# Designing a minibinder against a RelE/StbE family toxin

The target is a type II toxin-antitoxin system mRNA interferase toxin of the RelE/StbE family, from the Patescibacteria group.

Target sequence: MHLRTLTVRLKMSSIKSKRIEFTNLFNKQRDSAPLDVKIAFRDALELFLEHPTHAALRNHTLAGKYAGVHSIDVTADWRALYRKESEQIIFVALGTHAELYG

Starting binder sequence: ESLEGFARRLFKKVLRKKGFSEEEVENYASRTAKQALREYEAEFGDKLTDREEQEREVRERVREHLDFYFN

The two are predicted to dock like this:
């Protein structure tokens, strides 16, 4: 569930049929992130929408408390986490490796 | 002035008002202007030929980026 939807106006061939949604938690984490990270996230999101399996993203599934969640790289240290559903991609967290997994 | 240059100028103005250093302004405005331009080109391609209309649509993408970063 999320209270704020951000419009992404990118046209993508690989994942275009799905909505991109952001949880309230993701949005709070984004709002408190450094601007450099926010800009990098939009770069990562653009690449994800074009080529979700691109090597630079290191897109992979997580285990344990994050079972069913996927991770993509935003910067060397920052990650964005998402759930994949039939009609949407839901970004659920943004943080450093230590913050998310440590 | 290119549309990317126009976008970069708009981003620089806001970033300066937010108190970023000139090094940060140059870096961030360059990156986000390219993002906004790619979004503009993906949506409109060469369909818009009127400069005022082009600038209006670019300004809208700039606004959306600023909302993403600062709201």

All structures and binding effects described here are computed, not measured.

## Contacts from binder helices 2 and 3

The first mutant, R31D in binder helix 2, is predicted to be very harmful. In the starting design, our initial reference, R31 forms a salt bridge with target D36 and lies against target I39. The mutant yields no reliable model of the complex. Aspartate would bring a negative charge toward D36 and is much shorter than arginine, so it probably sacrifices both interactions.

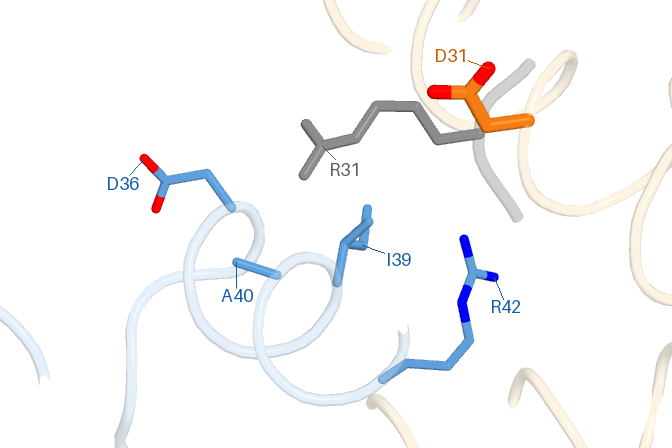
R31D near target D36, I39, A40 and R42, with the old side chain in gray, the new one in orange and target residues in blue. The close-ups each come from a single predicted structure, whose polar contacts are dashed; only those that persist from model to model count as bonds in the text.

Y69N, in binder helix 3, gives a large predicted loss. Y69 rests against target L35, K38, I39 and R42 and makes a backbone hydrogen bond to K38. With asparagine, the binder cannot be placed with confidence. Lysine and arginine have long hydrocarbon stems, so this patch is more nonpolar than its charges suggest, and a small amide likely covers it poorly.

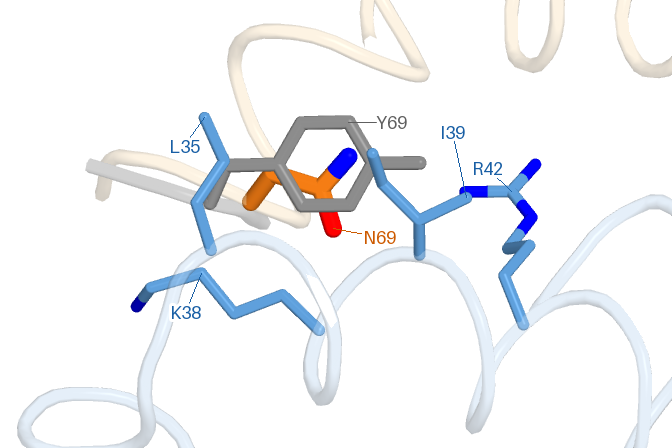
Y69N with target L35, K38, I39 and R42.

One position earlier, F68R is expected to hurt badly. Binder F68 nestles among target L6, R30, F41 and R42, with a backbone hydrogen bond to R30. No dependable bound structure emerges for the mutant. A plausible reading is that the site favors an aromatic ring, whereas arginine brings a positive charge close to the target's own arginines.

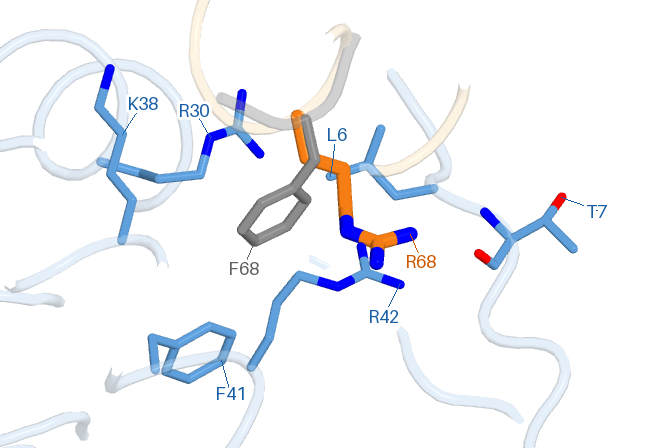
F68R, laid onto the reference pose, with target L6, R30, F41 and R42.

F68I is also predicted to be severely damaging. Again the binding geometry is uncertain, although isoleucine keeps the position nonpolar. Hydrophobicity alone therefore seems insufficient: a short, branched side chain probably cannot replace the broad ring against target L6 and F41. The starting design remains the reference.

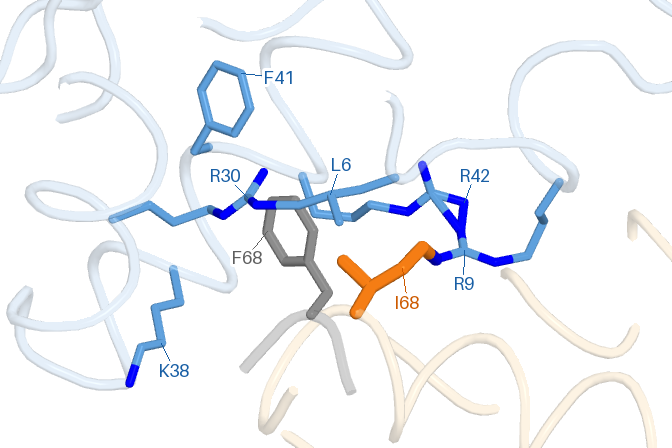
F68I among target L6, R30, F41 and R42.

## Along binder helix 2

A42S is predicted to be helpful, and this mutant becomes the reference. Binder A42 only grazes target K11, and the serine has no consistent target contact in this model. Elsewhere, binder E64 gains a salt bridge with target R42. A subtle change in how the helices sit could be responsible, but the contacts at the mutated position do not explain the gain.

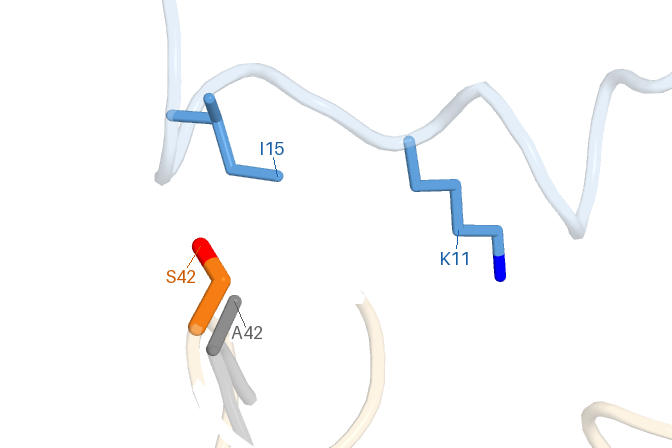
A42S near target K11 and I15.

The next mutant combines A36V and E41R, and the pair is predicted to be harmless, with no clear benefit. Neither binder position holds a steady contact with the target before or after, which may be why a bulkier side chain and a charge reversal make so little difference. Neither mutation is kept.

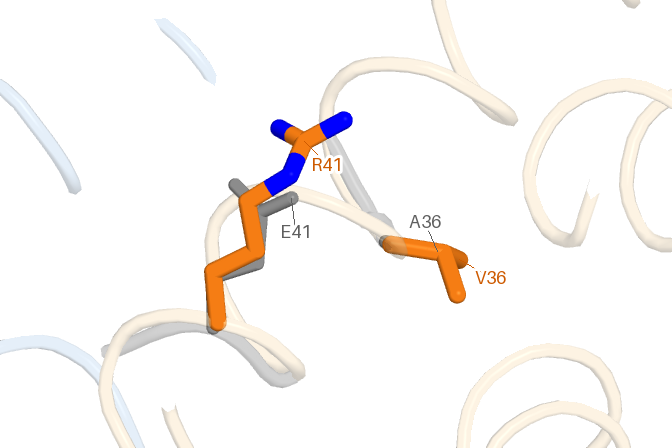
A36V and E41R, with no target residue close enough to be drawn.

Y28F together with E64K produces a large predicted loss. In the reference, binder Y28 in helix 2 leans on target L35, D36 and I39, while E64 in helix 3 pairs with target R42. The double mutant has no trustworthy docked model. It removes a hydroxyl at one site and turns a charge attraction into a possible repulsion at the other, and this mutant alone cannot separate the two effects.

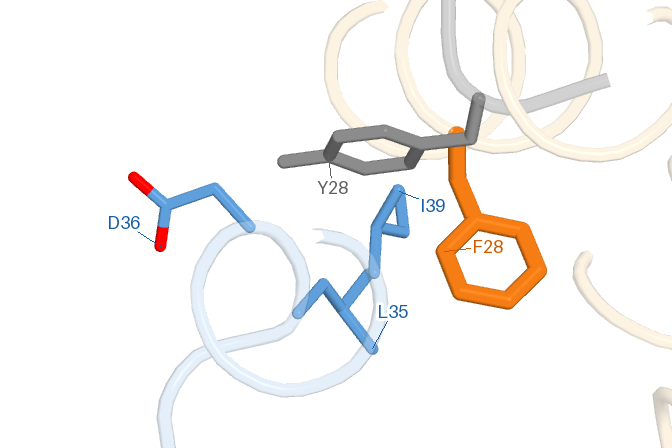
Y28F, from the double mutant, with target L35, D36 and I39.

On its own, Y28F is predicted to be harmful, though less so than the pair. The binder's phenylalanine still touches target L35, D36 and I39, so the contacts offer no direct explanation. The tyrosine hydroxyl may suit the partly polar surroundings of D36. The milder outcome also suggests that E64K adds damage of its own in the double mutant. The reference keeps Y28 and E64.

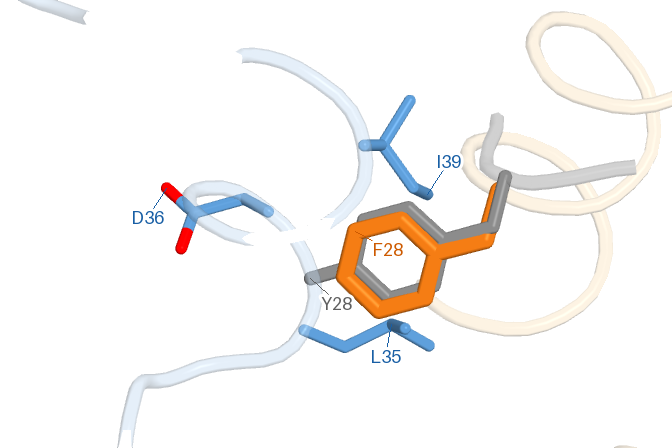
Y28F alone, beside target L35, D36 and I39.

R38E is expected to hurt substantially. Binder R38 forms salt bridges with target D43 and E46 and also lies against E46. Glutamate loses these interactions and leaves a negative charge close to E46. Farther away, the salt bridge from binder E64 to target R42 disappears, as does the backbone hydrogen bond from binder F68 to target R30. Repulsion at this acidic patch appears to unsettle helix 3 as well.

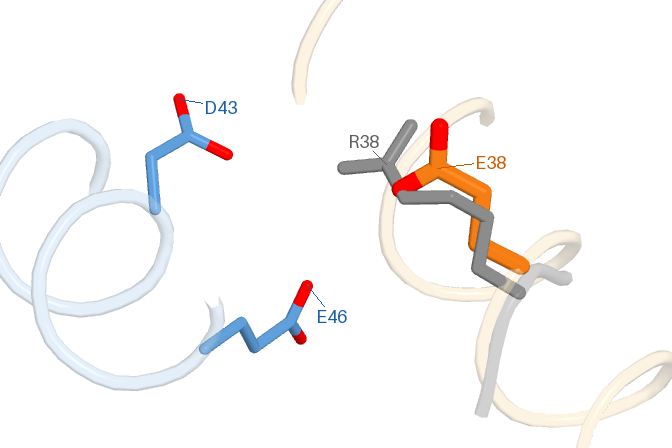
R38E facing target D43 and E46.

## Around target R42

Y69N comes up again, now in the A42S background, and is again predicted to be highly damaging. The binder's tyrosine contacts target L35, K38, I39 and R42, whereas the asparagine mutant has no convincing bound arrangement. Whatever S42 contributes, it does not seem to make up for the missing ring.

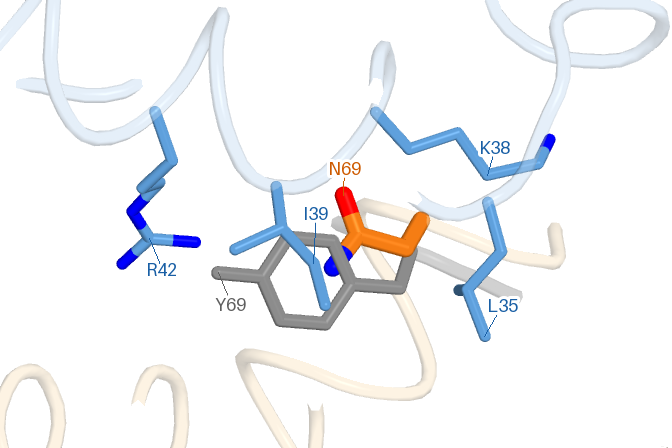
Y69N in the A42S background, with target L35, K38, I39 and R42.

E39Q, in binder helix 2, is predicted to be tolerated, leaving the design about where it was. E39 forms a salt bridge with target R42, while the similarly sized but neutral glutamine makes only glancing contact. This bridge thus looks dispensable, perhaps because binder E64 also pairs with R42. The mutation is not carried forward.

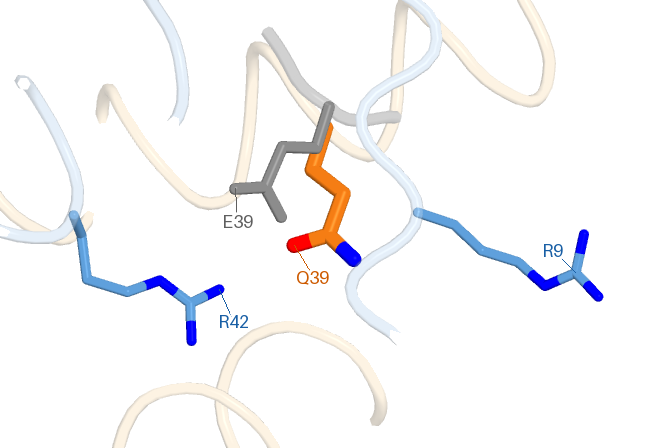
E39Q near target R9 and R42.

With Y69K, the predicted loss is large. No bound structure can be assigned confidently, so the explanation rests on the tyrosine's contacts. Lysine is long, but it lacks a flat face to lay against target L35 and I39. Its positive charge may be a further liability near target K38 and R42.

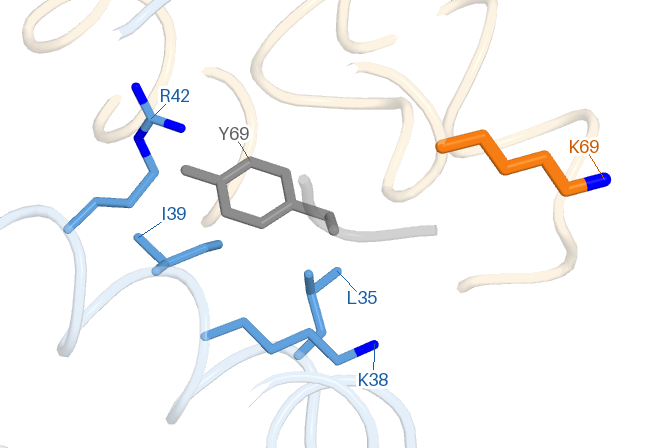
Y69K, laid onto the reference pose, with target L35, K38, I39 and R42.

D67K, in binder helix 3, is predicted to be advantageous and joins A42S in the new reference. Neither aspartate nor lysine contacts the target steadily here, so direct interactions do not account for the result. Lysine generally favors helices more than aspartate does, and a positive charge suits a helix's C-terminal end. The mutation might therefore steady the segment that carries F68 and Y69.

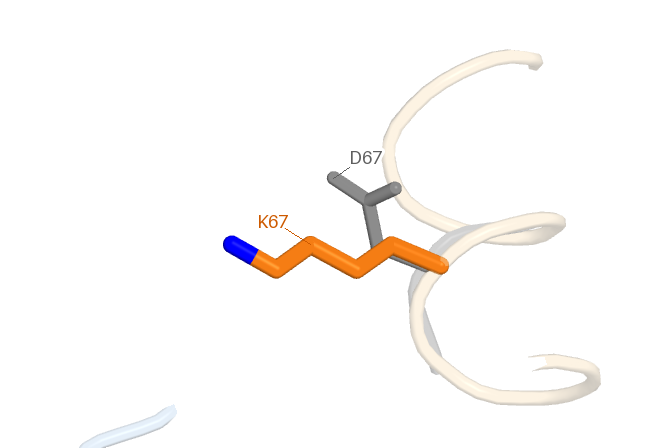
D67K, with no target residue near enough to be drawn.

A mutant carrying D46K and F68W is predicted to be harmless but no better than the reference. Binder position 46 lies in a loop and has no lasting target contact in either form. W68 retains the phenylalanine's packing against target L6, R30, F41 and R42 and reaches F22, although the backbone hydrogen bond to R30 is no longer seen. Binder Q35 also gains packing against target D43. Set beside F68R and F68I, this supports a preference for an aromatic ring, though W68 is not tested alone. Both mutations are left behind.

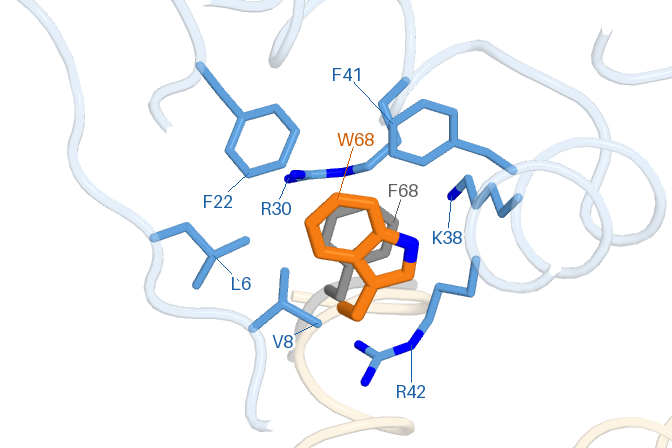
F68W among target L6, F22, R30, F41 and R42.

Y69D is predicted to be strongly damaging. The binder's aspartate keeps the packing and backbone hydrogen bond with target K38 and forms a salt bridge with target R42, but it gives up target L35 and I39. Other contacts shift too. Binder R31 switches its salt bridge from target D36 to D43, binder Y28 leaves D36, and binder T32 leaves I39. Meanwhile, binder H65 gains a backbone hydrogen bond to R42, and binder F70 meets K38.

New contacts, then, need not mean a better design. Neutral, positive and negative replacements for Y69 all fare poorly, which points to the lost aromatic packing as the likely common cause.

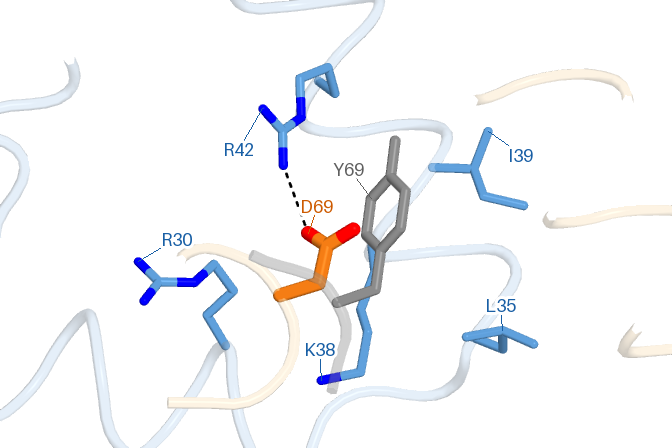
Y69D with target L35, K38, I39 and R42.

## Binder helices 1 and 3

L15F with H65R gives a predicted gain, and both mutations are kept. In binder helix 1, L15 only brushes target L35, whereas the larger phenylalanine packs against it. In helix 3, H65 hydrogen-bonds to target R42 and rests on it. R65 keeps the packing but trades the hydrogen bond for a close approach of like charges. Binder Q35 gains packing against target R42 and D43, while binder E39 loses its salt bridge with R42 and binder Y69 loses its packing there.

Better coverage of L35 is an appealing explanation, and arginines can stack despite their charge. Because the mutations arrive together, however, neither can be given the credit.

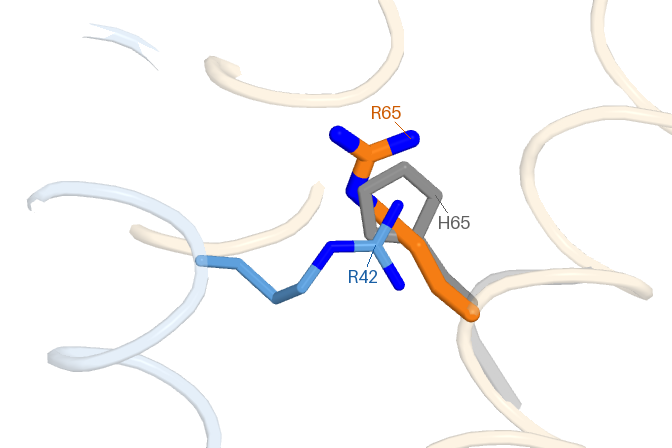
H65R, from the double mutant, beside target R42.

## The interface as a whole

The best design overall carries L15F, A42S, H65R and D67K. It is predicted to be far better than the starting design, and its interface is modelled with confidence. In this model, binder S42 also hydrogen-bonds to the backbone of target K11, a contact not seen when the serine first appears.

Final binder sequence: ESLEGFARRLFKKVFRKKGFSEEEVENYASRTAKQALREYESEFGDKLTDREEQEREVRERVRERLKFYFN

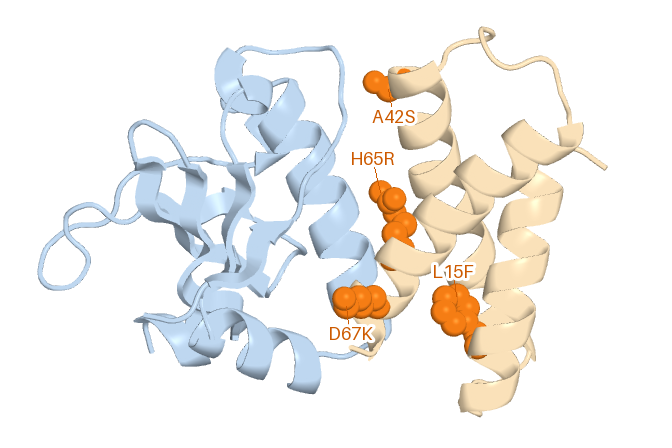
The final complex, with the target in pale blue, the binder in pale orange and the side chains that differ from the start as orange spheres.

The predictions favor aromatic side chains on the target's nonpolar surfaces. Binder position 68 calls for a ring against target F41 and the stems of R30 and R42: phenylalanine serves, and tryptophan appears tolerated. Position 69 favors tyrosine across target L35, K38 and I39, and position 28 prefers tyrosine to phenylalanine beside L35, D36 and I39. Binder F15, F20 and F70 add to the cover around L35.

They also favor matched charges along the target's acidic residues, with binder R31 facing D36 and binder R38 facing D43 and E46. Binder Q35 supplies hydrogen bonds to D43 and the backbone of I39, although it is never varied. Near target R42, binder E64 looks worth retaining, while the charge of binder E39 seems optional. S42 and K67 are favored for reasons that remain unclear, and F15 and R65 are supported only as a pair.

The changes that the predictions argue against most strongly are acidic residues at binder positions 31 and 38 and nonaromatic replacements at 68 and 69, even when a replacement offers a new salt bridge.